# Fitting a nanobody to a Pseudomonas DUF3077 domain-containing protein

The surface this nanobody covers on its target, a DUF3077 domain-containing protein from Pseudomonas, is almost entirely helical. One stretch offers valine and leucine around a serine, a glycine and a histidine. Another mixes tyrosine and leucine with polar side chains, including a glutamate and a second histidine.

Target sequence: MSFDDSEPVDNANHVAVLQVELATTLLRREWKKVLQAIERAPNQKMLVHTASVAHGFALGLLAGEIITTRGYQAMTALISKAELMMHAELSSKSK

Starting nanobody: QVQLVESGGGLVQPGRSLRLSCAASGYPFGFYTMAWYRQAPGKQRELVASIPFLGIANYADSVKGRFTISRDNGKNTVYLQMNSLKPEDTAVYYCNVLGGDYWGQGTQVTVSS

Predicted complex (target, then binder):
Amino acid sequence: MSFDDSEPVDNANHVAVLQVELATTLLRREWKKVLQAIERAPNQKMLVHTASVAHGFALGLLAGEIITTRGYQAMTALISKAELMMHAELSSKSK
Amino acid sequence: QVQLVESGGGLVQPGRSLRLSCAASGYPFGFYTMAWYRQAPGKQRELVASIPFLGIANYADSVKGRFTISRDNGKNTVYLQMNSLKPEDTAVYYCNVLGGDYWGQGTQVTVSS
């Protein structure tokens, strides 16, 4: 597995999965899937589930040394942003 | 079934501090984002703060700089340090998984002169 496949870094908020330097097409696709699942959660119960999966995915990559601590922080910032935005959205719809 | 027990509330004067604790049993906190919510009389429950397993906490604008959420994953415990308390902070405080639908009894915080 190679880390040569990095994109130019956008330091503003580490928002793109490709800028976290995931080395394989499979890793990049699975990362997009877990993030999209949060954004598409139909209710709070599914949001809890999808956010948990995404946090576990990022932690697994860190524990496996596939990403650095900086990469993990970037991933969890994106996960948390999506999670909080969807929490707010779903809370307003259920009212 | 997760059980969440909040504690540490009380009656305090404006400007004082309180530290809330939330103990969970059943599931470990490991992958869940944990949160504190509050509900004032006649109002909807609102998110106050949240914290992922490892990462940066997030806060409602009304409490930024005054409240600090933290977690001890080894003890399955979440904390809320509340400084510079205002009467507007008066509420029942609840901890939960962010988006969770199970609620404990909460802990009453009353800020009054």
């Amino acid at each position: 597995m190679s880390f040569d496949d990095s994109e130019p870094v956008d330091n503003a908020n580490h928002v793109a999965v490709l800028q976290v330097e995931l080395a394989t097409t499979l890793l990049r696709r699975e990362w997009k899937k877990v993030l999209q699942a949060i954004e598409r959660a139909p209710n709070q119960k599914m949001l809890v589930h999808t956010a948990s999966v995404a946090h576990g995915f990022a932690l697994g990559l860190l524990a496996g040394e596939i990403i650095t601590t900086r990469g993990y922080q970037a991933m969890t910032a994106l996960i948390s942003k999506a999670e909080l935005m969807m929490h707010a959205e779903l809370s307003s719809k259920s009212k | 079934q997760v059980q969440l027990v909040e504690s540490g509330g009380g009656l305090v004067q404006p400007g004082r501090s309180l530290r809330l604790s939330c103990a969970a049993s059943g599931y470990p906190f490991g992958f869940y984002t944990m949160a504190w919510y509050r509900q004032a009389p006649g109002k909807q429950r609102e998110l106050v703060a949240s914290i992922p397993f490892l990462g940066i906490a997030n806060y409602a604008d009304s409490v930024k700089g005054r409240f600090t959420i933290s977690r001890d994953n080894g003890k399955n415990t979440v904390y809320l340090q509340m400084n510079s308390l205002k009467p507007e902070d008066t509420a029942v405080y609840y901890c939960n998984v962010l988006g969770g639908d199970y609620w404990g009894q909460g802990t009453q915080v009353t800020v009054s002169s």

Numbering runs sequentially along each chain, without an antibody scheme. All structures here are computed, and every effect on binding is judged from those models rather than measured.

In the starting binder, CDR1 lays F31 against target G56 and L59 and Y32 against target V48 and S52, while its T33 hydrogen-bonds to target H55 and E83. In CDR2, P52, F53, L54 and N58 meet target H55, L59, Y72 and L84, respectively. CDR3 sets V97 on target V48 and L98 among target E83, L84 and H87. From the framework, Y37 hydrogen-bonds to target H87 and Q44 touches target K95.

## Trial 1: Y32S, F53W and N58K

Compared with the running best, here the starting design, the binder carrying Y32S, F53W and N58K shows a large predicted loss of affinity. The mutations remove the ring lying on target V48 and S52, enlarge the one on L59, and put a charge near hydrophobic L84. Any of these could hurt, and the modelled complex is too uncertain to say which.

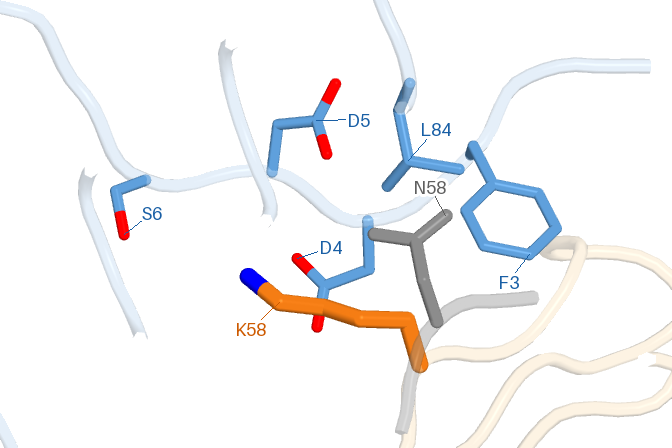
N58K near target L84 and F3 to S6, with the old side chain gray, the new one orange and target residues blue. These views use one predicted model apiece and draw its polar contacts as dashes; some don't hold up in repeat predictions, and the text doesn't count them.

## Trial 2: Y32L

Y32L comes out as probably looser than the running best in the prediction. Leucine keeps this CDR1 position hydrophobic, but its contacts cannot be assigned reliably. My inference is that a flat tyrosine ring covers target V48 and S52 better than a branched side chain does.

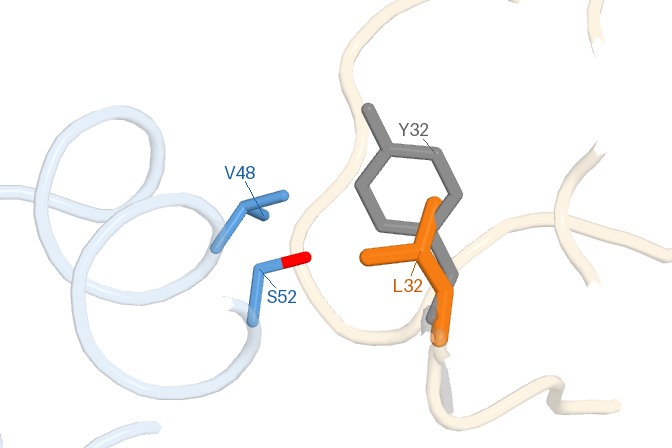
Y32L beside target V48 and S52.

## Trial 3: Y32H, P52D and L98T

As I read the models, Y32H with P52D and L98T is a large loss for binding. The binder gets a smaller, more polar ring by target V48, a charge in place of proline by target H55, and a shorter side chain by target L84. Less nonpolar contact is a plausible cause, though there is no dependable geometry to check.

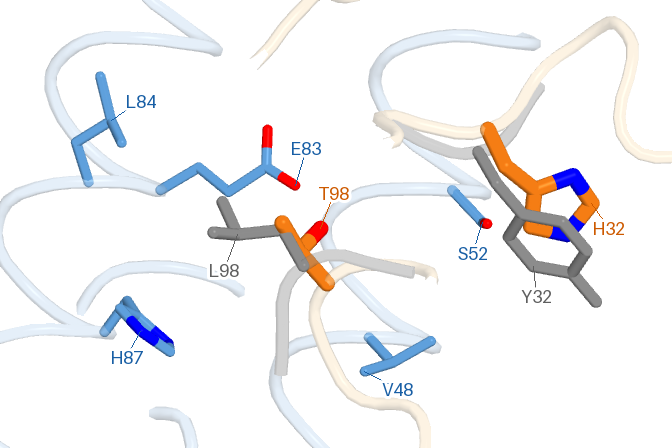
L98T and Y32H, laid onto the earlier pose, with target V48, S52, E83, L84 and H87.

## Trial 4: Y32S, T33K and G55N

With Y32S, T33K and G55N in place, the binder is predicted to hold the target far more loosely, and its placement becomes uncertain. Binder G55, in CDR2, has no consistent contact to lose. I suspect the CDR1 pair, since serine removes the ring and a long lysine is unlikely to reproduce threonine's hydrogen bonds to target H55 and E83.

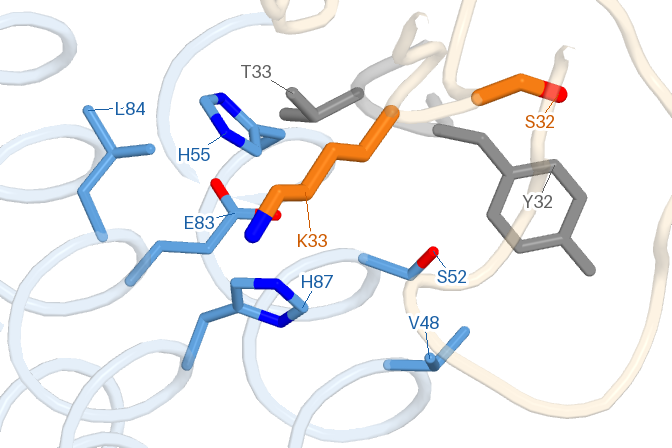
T33K and Y32S, laid onto the earlier pose, with target V48, S52, H55 and E83.

## Trial 5: L54K

The short version for L54K: likely no change in predicted binding. Lysine rests against target Y72, as leucine does, presumably using the hydrocarbon part of its side chain. This CDR2 position appears to tolerate a charge, but the mutation is not kept.

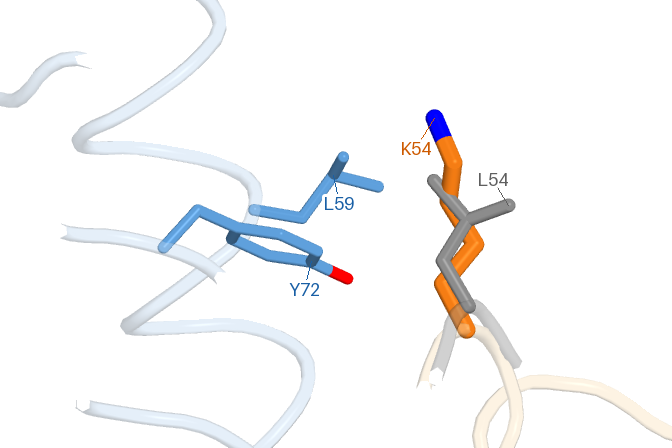
L54K beside target L59 and Y72.

## Trial 6: P52M

The computed effect of P52M on binding, judged against the running best, is a large reduction. Proline sits against target H55, whereas the methionine variant finds no trustworthy position on the target. A longer side chain may fit poorly here, or CDR2 may miss proline's backbone restraint. The starting design still stands.

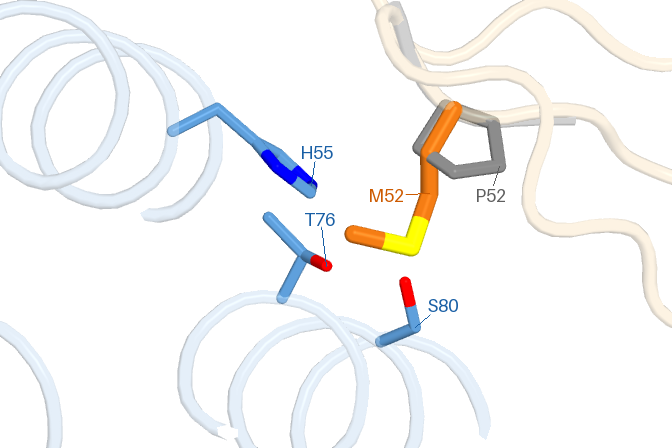
P52M, laid onto the earlier pose, with target H55, T76 and S80.

## Trial 7: S50W, P52Q and L98M

Compared with the running best, the binder carrying S50W, P52Q and L98M shows a large predicted gain in affinity. In CDR2, S50 only grazes target L84, while W50 lies against it. Binder Q52 retains the contact with target H55 and adds hydrogen bonds to target T76, including its backbone, and S80. Binder M98 takes over leucine's contacts with target E83, L84 and H87.

Elsewhere, binder F31 gains target H55 and binder L54 gains target L59, while binder T33 and N58 lose their packing against E83 and L84, respectively. This trial alone cannot divide the credit. All three mutations go forward in the new running best.

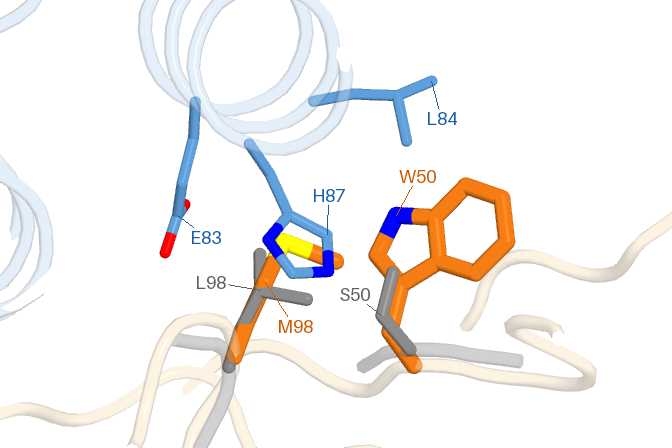
L98M and S50W against target E83, L84 and H87.

## Trial 8: M98Y

M98Y is modelled as probably far looser than the running best. Flexible methionine can settle among target E83, L84 and H87, a site that also accepts leucine. A rigid, bulkier tyrosine may not fit, although the variant's structure is too doubtful to demonstrate a clash.

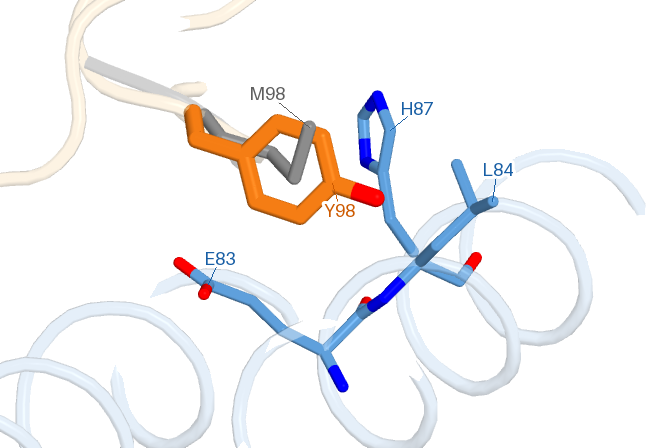
M98Y, laid onto the earlier pose, with target E83, L84 and H87.

## Trial 9: W50S

The way I see it, the reversion W50S is a large loss for predicted binding. Serine hardly reaches target L84, and binder Q52 loses hydrogen bonds to target T76 and S80. Binder T33 regains its packing against E83 and binder N58 bonds to S80, without making up the difference. This isolates the tryptophan as important, probably because its broad ring covers the target leucine and steadies neighbouring contacts.

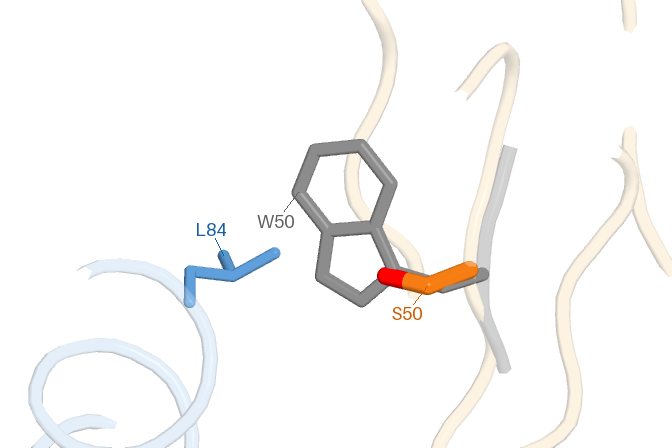
W50S beside target L84.

## Trial 10: W50S, M98L and G100S

Once W50S, M98L and G100S are introduced, the binder is expected to bind far more loosely. Its S50 has no consistent partner, L98 touches the same residues as methionine, and S100 brushes target V48 as glycine does. The hydrogen bond to target S80 passes from binder Q52 to N58. Losing tryptophan could suffice to explain this, so we learn little about leucine versus methionine.

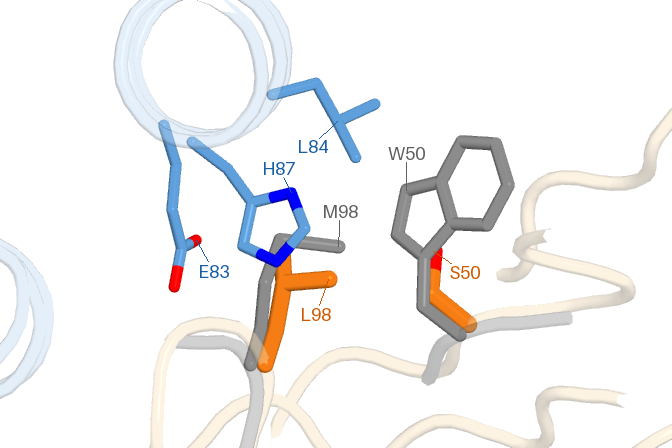
M98L and W50S with target E83, L84 and H87.

## Trial 11: G100S

In short, G100S likely means much worse binding, according to the prediction. This CDR3 glycine only skims target V48, and the variant cannot be placed with confidence, so contacts do not explain the result. Perhaps the loop needs a backbone shape that glycine adopts more easily.

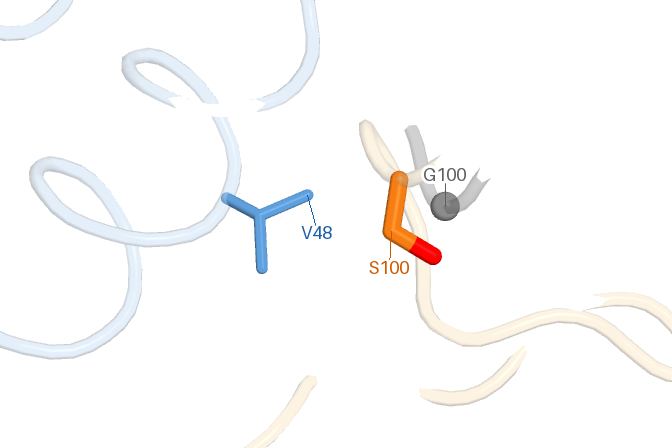
G100S, laid onto the earlier pose, near target V48.

## Trial 12: T33L

Judged against the running best, the predicted effect of T33L is a large reduction in binding. Threonine in CDR1 hydrogen-bonds to target H55 and E83, which a leucine side chain cannot do. No reliable complex emerges, but I infer that this polar spot suits a small hydrogen-bonding partner.

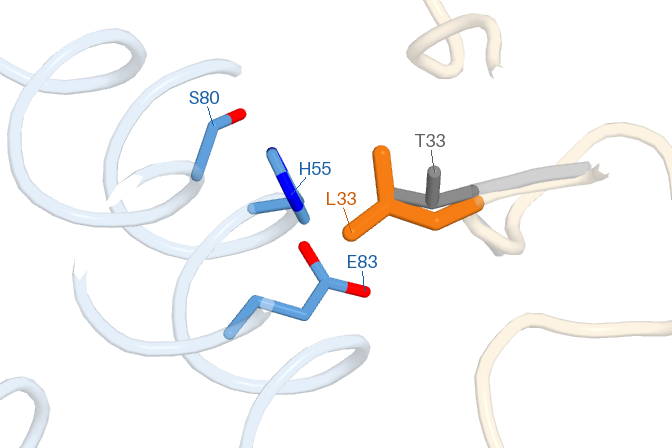
T33L, laid onto the earlier pose, with target H55, S80 and E83.

## Trial 13: F31A, Y32I and I56F

Relative to the running best, the binder carrying F31A, Y32I and I56F shows a large loss of computed affinity. Two CDR1 rings disappear, one covering target H55, G56 and L59, the other V48 and S52. CDR2 also gains bulk where isoleucine lightly touches target Y72, Q73 and T76. The lost rings are my first suspects, but the new contacts are unresolved and the effects inseparable.

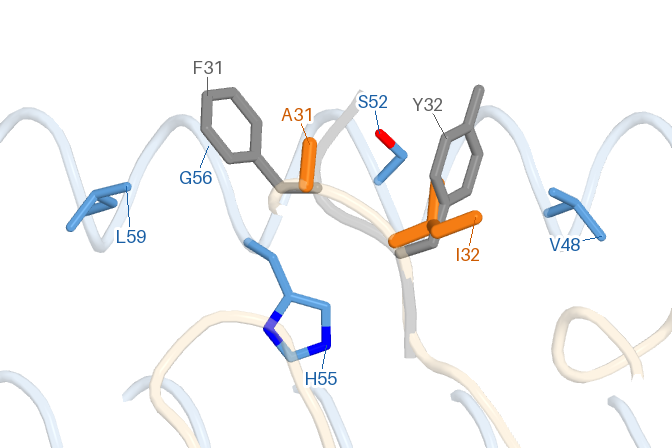
F31A and Y32I, laid onto the earlier pose, with target V48, S52, H55, G56 and L59.

## Trial 14: L54S

L54S registers in the models as probably much looser than the running best, with no convincing bound arrangement. Binder L54 now leans on both target L59 and Y72, and serine is presumably too short and polar to replace it. Lysine's tolerance in the starting design fits the idea that hydrocarbon reach matters here.

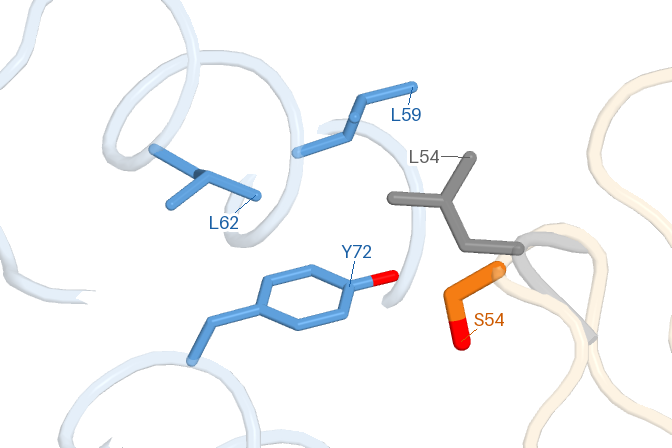
L54S, laid onto the earlier pose, with target L59, L62 and Y72.

## Trial 15: G30I, W50S and Q52A

To my eye, G30I with W50S and Q52A is a large predicted loss for binding. Isoleucine adds bulk in CDR1 where glycine grazes target S52, serine removes the ring on target L84, and alanine cannot make glutamine's hydrogen bonds. The resulting geometry is uncertain. Since W50S is costly alone, the other two cannot be judged.

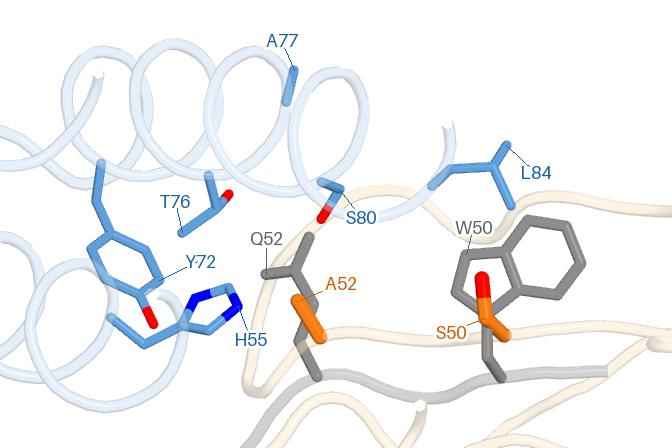
Q52A and W50S with target H55, T76, S80 and L84.

## Trial 16: Q52P

With Q52P in place, the binder is predicted to bind the target more tightly. The restored proline gives up the hydrogen bonds to target T76 and S80 and only brushes H55 and S80. Meanwhile, binder T33 packs against target E83 again, and binder L54 gains a backbone hydrogen bond with target Y72 while losing L59. Proline may shape CDR2 in a way that outweighs glutamine's bonds. The mutation is kept.

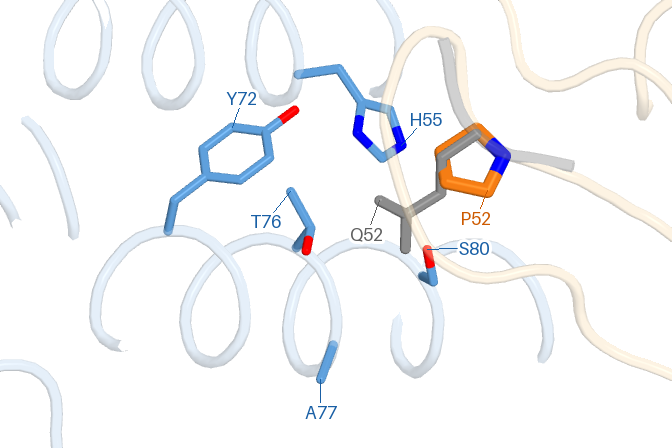
Q52P with target H55, Y72, T76, A77 and S80.

## The design with S50W and L98M

The trial 16 variant is the overall best. It differs from the start only by S50W and L98M, has a confidently modelled interface, and is predicted to bind far better.

Final sequence: QVQLVESGGGLVQPGRSLRLSCAASGYPFGFYTMAWYRQAPGKQRELVAWIPFLGIANYADSVKGRFTISRDNGKNTVYLQMNSLKPEDTAVYYCNVMGGDYWGQGTQVTVSS

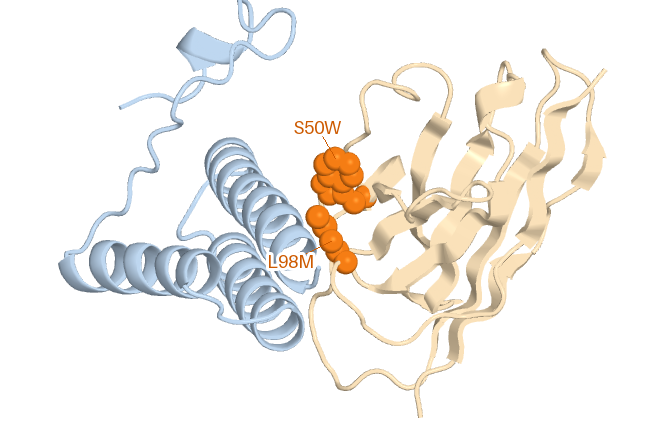
The whole final complex, with the target pale blue, the binder pale orange and the S50W and L98M side chains as orange spheres.

## What this target wants from a binder

The predictions favor a large aromatic side chain at binder position 50, with tryptophan covering target L84. They also favor threonine at 33, bonding to target H55 and E83, and tyrosine at 32 over target V48 and S52. Binder position 98 suits an aliphatic side chain among target E83, L84 and H87, though methionine is never compared with leucine in isolation. Binder position 54 appears to need enough hydrocarbon to reach target Y72.

Binder F31, Y37, F53 and V97 complete the interface, but none is tested alone. Proline at binder position 52 and glycine at 100 are favored despite scant contact, possibly for loop shape.

The models argue against serine at binder positions 50, 54 or 100, leucine at 32 or 33, methionine at 52 and tyrosine at 98. They also caution against choosing by hydrogen bonds alone, since glutamine at 52 makes several and proline is still predicted to bind better.